Biochemist: The target is cytokine-inducible SH2-containing protein from Labeonini fish: MDHSGWYWGGMTASEARDALIGASEGTFLVRDSSHPLYLFTLSVQTWRGPTNVRIEYDSGRFRLDSTFPARSCLLSFSALPSLVQHYTSTSQVEERIEEHHTVSKDNGVLLKLRKPLHRPRAFPTLQHLTRLTINRHTDRHTQLPLPRPLLLYLQEYPFQV

The starting design is a 66-residue minibinder: MIRVVEVEGIRVENIILFDKNGEPVRINALDITPEDGERYVKIIYLPPGIKLTRRNLKRFARMAIQ

How does it sit on the target?

Structural biologist: All the structures and binding effects here are predicted, not measured. The binder's fourth strand makes backbone hydrogen bonds with target N52, D65 and T67, while its second strand rests against target V109, L110 and L111. Each mutant puts replacements into the best binder so far, the template, and is compared with it.

Biochemist: What happens with Y40N/Y45V?

Structural biologist: Both sit in the fourth strand. Y40 hydrogen-bonds to target R31 and lies against N52 and R54, while binder Y45 covers target P69, A70 and C73. The mutant is a poorer predicted binder, with no reliable pose. Losing aromatic surface may be responsible, though the two effects cannot be separated.

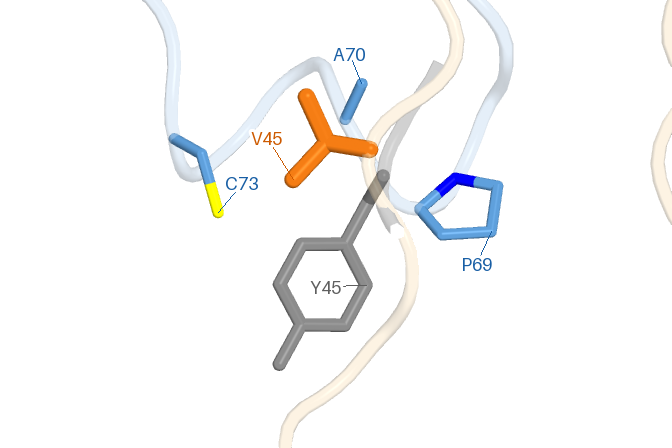
Y45V is shown near target P69, A70 and C73, with the old side chain gray, the new one orange and target residues blue. Dashes in these pictures mark polar contacts in a single prediction; the discussion ignores those that don't recur across predictions.

Biochemist: And L17F/I44R?

Structural biologist: Second-strand L17 touches target Y87 and L111, and fourth-strand I44 grazes target T67 and A70. This mutant is less likely to bind, by the model, and cannot be placed with confidence. Phenylalanine might crowd the leucine's site, but the arginine could also be at fault.

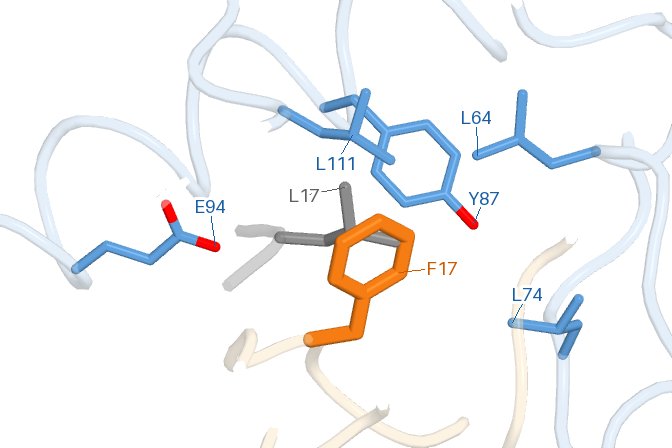
L17F is shown among target L64, L74, Y87, E94 and L111.

Biochemist: What about E38M/I43Q?

Structural biologist: In the fourth strand, E38 forms a salt bridge with target R17 and touches A13 and S14. Binder I43 nestles against target L64, S66 and L74. A weaker binder is expected, and no dependable pose emerges. A polar amide plausibly suits those target leucines poorly, although it is not tested alone.

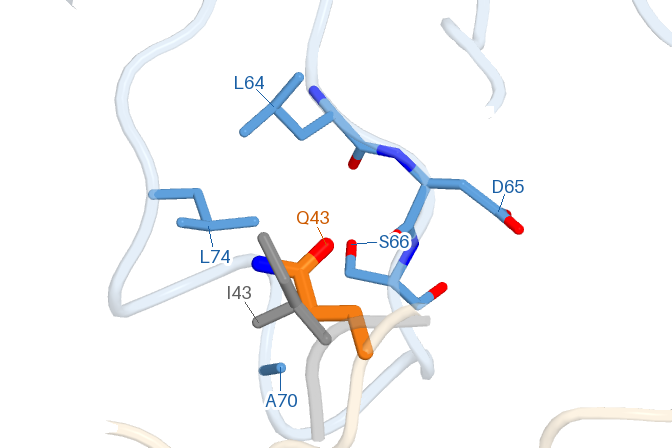
I43Q is laid onto the earlier design's pose, near target L64, S66 and L74.

Biochemist: How does E23T/K42E fare?

Structural biologist: Loop residue E23 has no lasting target contact. Fourth-strand K42 lies along target D65, S66 and T67, forming a salt bridge with D65. Predicted binding is about the same, so the template stays. The new E42 still touches target D65 and S66 despite facing a like charge, suggesting that the bridge contributes little.

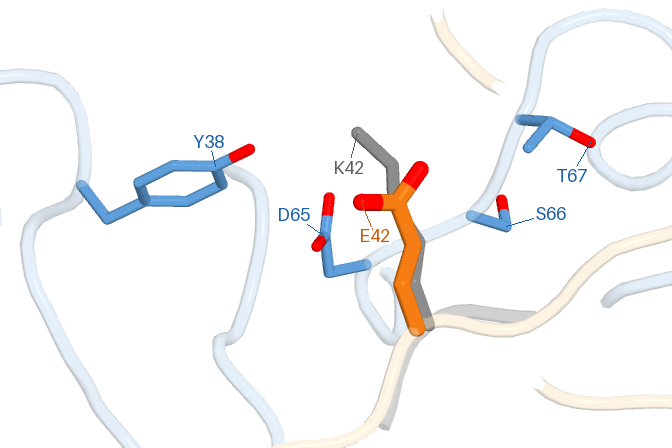
K42E is shown beside target Y38, D65, S66 and T67.

Biochemist: And I32P/E38L?

Structural biologist: Third-strand I32 only brushes target R54, and binder E38 pairs with target R17. The mutant is a poorer predicted binder, without a convincing pose. Proline lacks a backbone amide hydrogen and may disturb the third strand, though the leucine could contribute too.

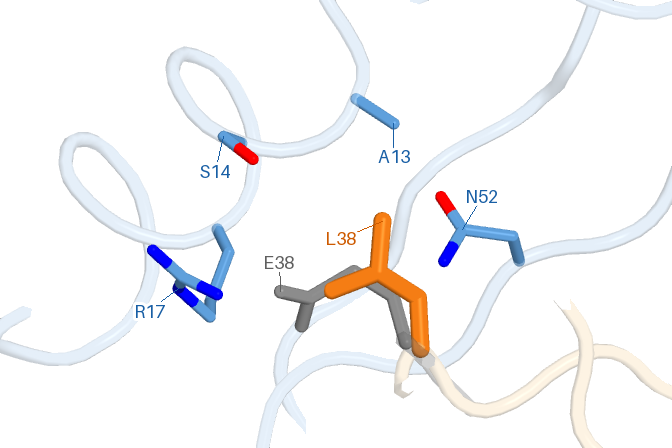
E38L is shown near target A13, S14, R17 and N52.

Biochemist: What does R3Y/E38A do?

Structural biologist: First-strand R3 has no consistent target partner, while E38 has its bridge to target R17. The likelihood of binding is essentially unchanged, by the model, and the template is kept. Alanine just grazes target A13 and N52, and binder V41 gains contact with target V53. The bridge seems dispensable, so its loss alone probably does not explain the earlier E38 mutants.

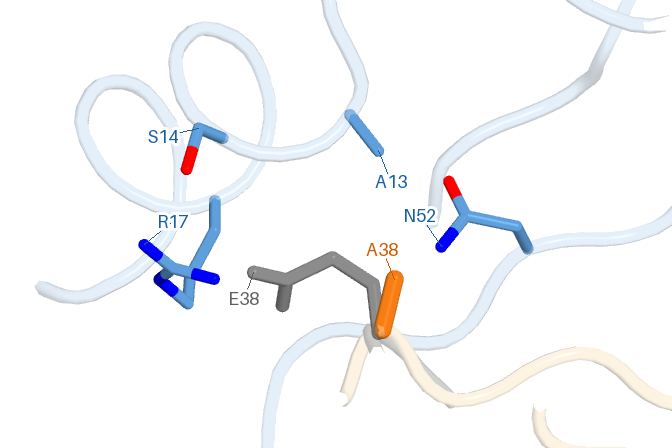
E38A is shown beside target A13, S14, R17 and N52.

Biochemist: What about D31W/R39Q/Y40W/V41A?

Structural biologist: Third-strand D31 makes no lasting contact. In the fourth strand, R39 hydrogen-bonds to target T51 but sits near positively charged R48, Y40 meets target R31, N52 and R54, and V41 touches target T51 and L110. This is a far better predicted binder and becomes the template.

W31 now lies against target T51 and V109. Binder Q39 keeps the bond to target T51 and adds one to the backbone of R48. Binder W40 and A41 retain only their contacts with target N52, while binder N14 and I16 gain backbone bonds to target V109. Added nonpolar surface and relief of charge repulsion probably help, but no single replacement can take the credit.

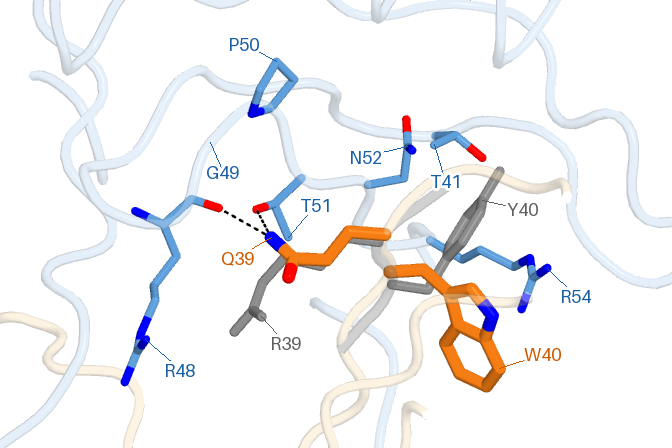
R39Q and Y40W are shown with target T41, R48, T51, N52 and R54.

Biochemist: And V25S/N28E?

Structural biologist: Neither third-strand residue keeps contact with the target. The mutant is expected to be a weaker binder. The new side chains make no lasting contact either, but the pose shifts: binder N14 loses its backbone bond to target V109, while W31 gains target R48 and L110. Local contacts do not explain the shift.

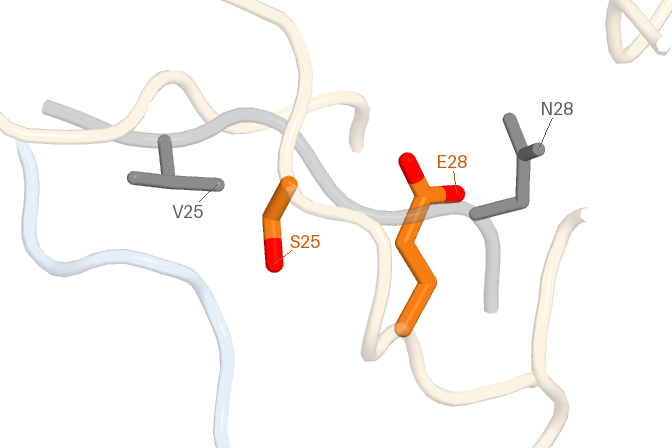
V25S and N28E are shown with the old binder laid onto the new pose and no target residue close enough to draw.

Biochemist: How does N28E/I43P compare?

Structural biologist: N28 has no regular target partner. I43 touches target L64, S66 and L74 and makes backbone bonds with D65 and T67. Binding is less likely, by the model. E28 remains unengaged, and P43 loses target L64 and the D65 bond, consistent with proline's inability to donate a backbone hydrogen bond.

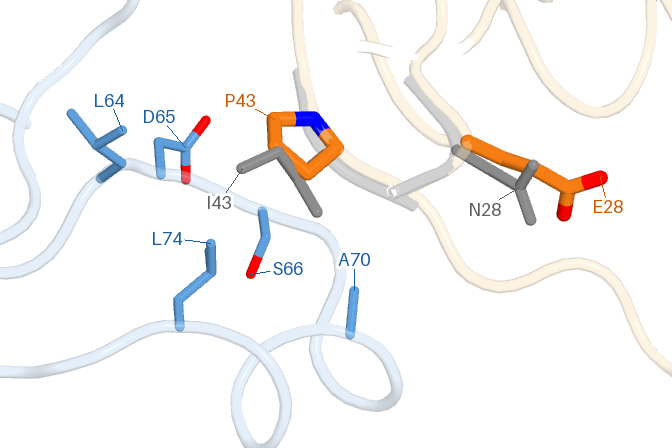
I43P and N28E are shown with target L64, D65, S66, A70 and L74.

Biochemist: What happens with R11E/E38R?

Structural biologist: Second-strand R11 sits near the like charge of target R48, and binder E38 pairs with target R17. The result is a poorer predicted binder. E11 gains a salt bridge to target R48, but R38 keeps only target A13, and binder N14 switches its backbone bond from target V109 to G108. That rearrangement, or placing arginine near target R17, may outweigh the new bridge.

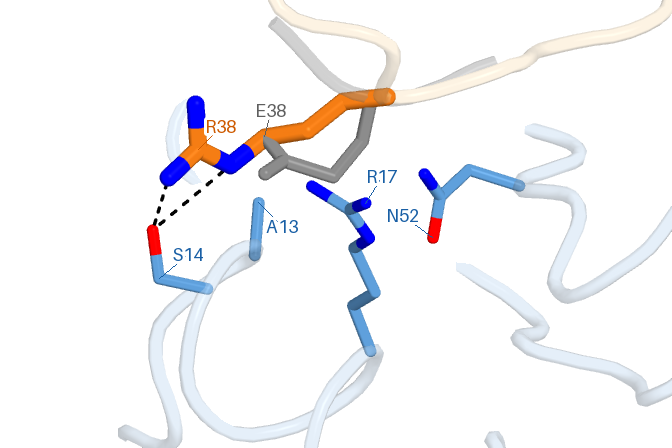
E38R is shown near target A13, S14, R17 and N52.

Biochemist: And V4T/E8D/E23R/Q39R?

Structural biologist: First-strand V4 brushes target R48, binder loop residues E8 and E23 lack stable contacts, and Q39 hydrogen-bonds to target T51 and the R48 backbone. A far weaker binder is expected. T4 gains a hydrogen bond to target R48, but R39 lies against that arginine without glutamine's bond to it, and binder I16 loses its backbone bond to target V109. This suggests that neutral glutamine suits position 39, although other replacements accompany the reversal.

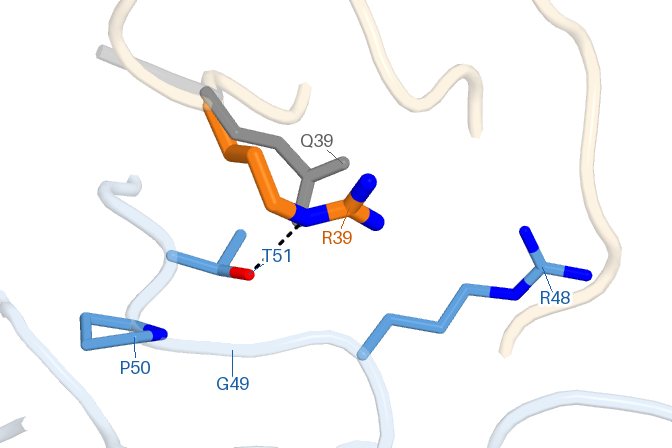
Q39R is shown beside target R48, G49, P50 and T51.

Biochemist: What about I16L/I44E?

Structural biologist: Second-strand I16 lies along target G108, V109 and L110, with backbone bonds to V109 and L111. Binder I44 touches target T67. The mutant is far less likely to bind, by the model. L16 merely grazes target E94, whereas E44 keeps target T67 and adds a hydrogen bond. Isoleucine's beta-branched shape favors strands and may have supported the lost backbone pairing.

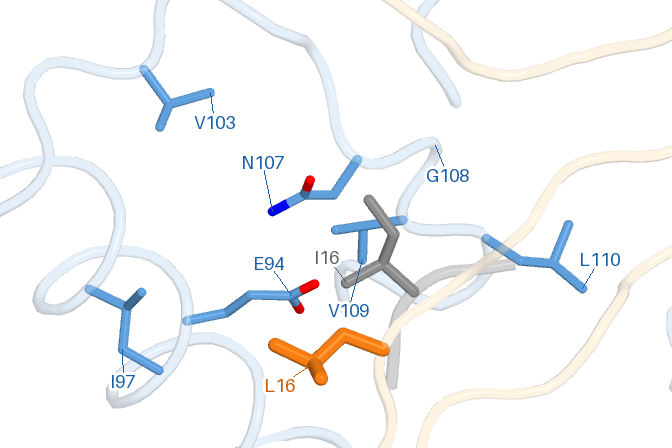
I16L is shown with target E94, G108, V109 and L110.

Biochemist: And L17M/I44S?

Structural biologist: In this template L17 meets target L64, Y87 and L111, and I44 rests on target T67. The pair gives a far poorer predicted binder. M17 keeps only target Y87, S44 scarcely reaches target T67 and A70, and binder N14 loses its bond to target V109. Looser nonpolar packing at either position could be the cause.

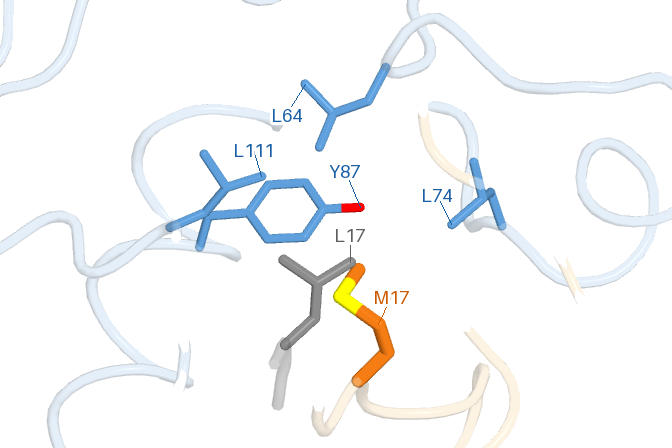
L17M is shown among target L64, L74, Y87 and L111.

Biochemist: How does I32R/I43P fare?

Structural biologist: I32 has no lasting contact here, while I43 touches target L64, S66 and L74 and bonds to the D65 and T67 backbone. This mutant is expected to be a stronger binder and becomes the template.

R32 finds no steady partner, and P43 keeps only target S66 and the T67 bond. The pose shifts, however, bringing binder I15 and N28 onto target L110 and binder L30 onto target R48. Since I43P also appears in a poorer predicted binder, its effect probably depends on the accompanying replacement and the pose.

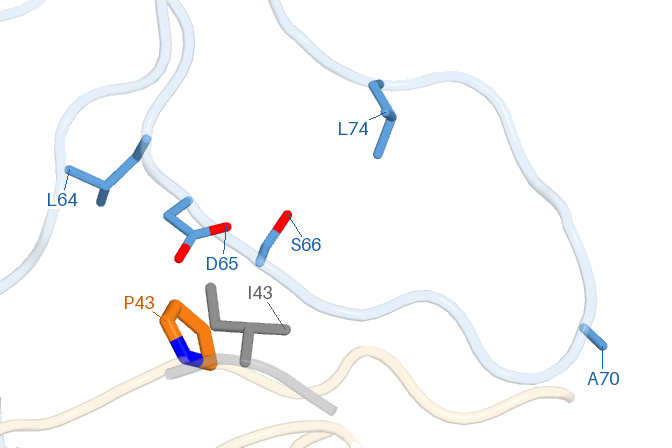
I43P is shown near target L64, D65, S66, A70 and L74.

Biochemist: What does I15R/N28E do?

Structural biologist: Second-strand I15 touches target W47 and L110, and binder N28 now also meets L110. Binding is more likely, by the model, and this mutant becomes the template. R15 stays against target W47 and hydrogen-bonds to the D106 backbone. Binder E28 lies along target V109, L110 and L111, bonding to the backbone of the latter two.

A carboxylate is a good acceptor for backbone amides. N28E makes no lasting contact in its earlier mutants, so the shifted pose may be what makes it useful, though R15 could share the credit.

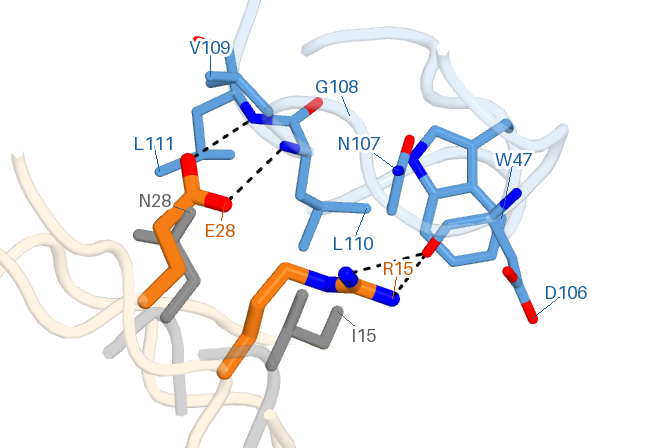
I15R and N28E are shown with target W47, D106, V109, L110 and L111.

Biochemist: And I44Q/Y45S?

Structural biologist: I44 rests on target T67, while Y45 now lies against target D65 and makes a backbone hydrogen bond to it. The mutant is a far poorer predicted binder, with no trustworthy pose. Exchanging both for polar side chains probably removes packing that holds this end of the strand in place.

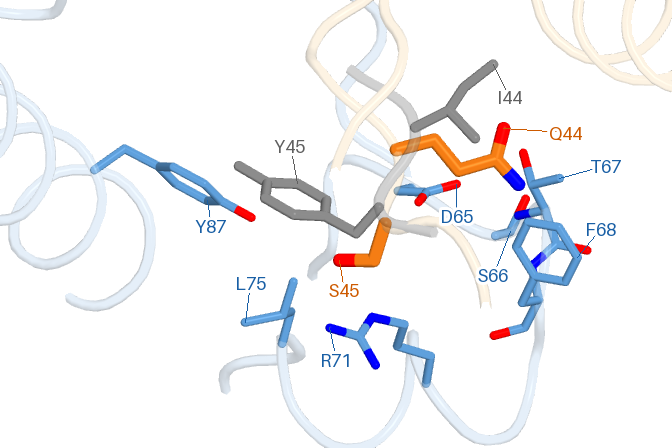
I44Q and Y45S are laid onto the earlier design's pose, near target D65, S66, T67 and F68.

Biochemist: Which design comes out best overall?

Structural biologist: The one carrying I15R/N28E/D31W/I32R/R39Q/Y40W/V41A/I43P. It is a far better predicted binder than the start, with a confidently modelled interface: MIRVVEVEGIRVENRILFDKNGEPVRIEALWRTPEDGEQWAKPIYLPPGIKLTRRNLKRFARMAIQ

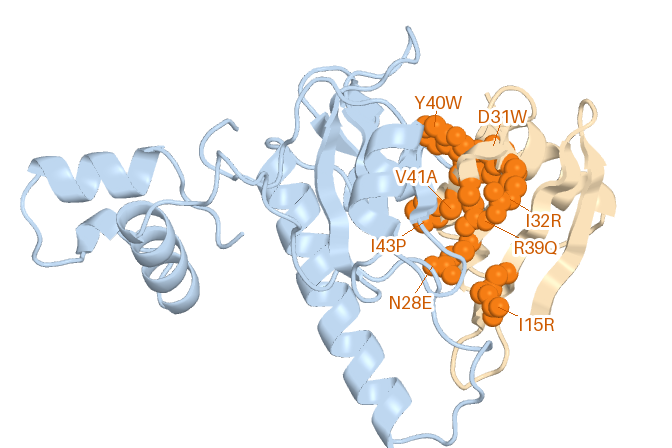
The final complex is shown with the target pale blue, the binder pale orange and side chains that differ from the start as orange spheres.

Biochemist: What does this target want from a binder?

Structural biologist: The predictions favor a fourth strand paired with the backbone of target N52. Along it, they favor a neutral hydrogen-bonding side chain at 39 near target R48 and T51, an aromatic at 40 against target T41 and N52 to R54, and substantial packing side chains at 44 and 45 against target T67 and D65. In the final pose, they also favor arginine at 15 and glutamate at 28, which reach backbone groups of the target loop from D106 to L111. Binder P47, I50 and F60 add nonpolar contact with target F68.

They disfavor arginine at 39, small replacements for the aromatics and, in the earlier poses, even conservative changes to binder I16 or L17. The starting salt bridges from binder positions 38 and 42 seem to matter little. Because every mutant combines replacements, these preferences are inferences, and they can change with the pose.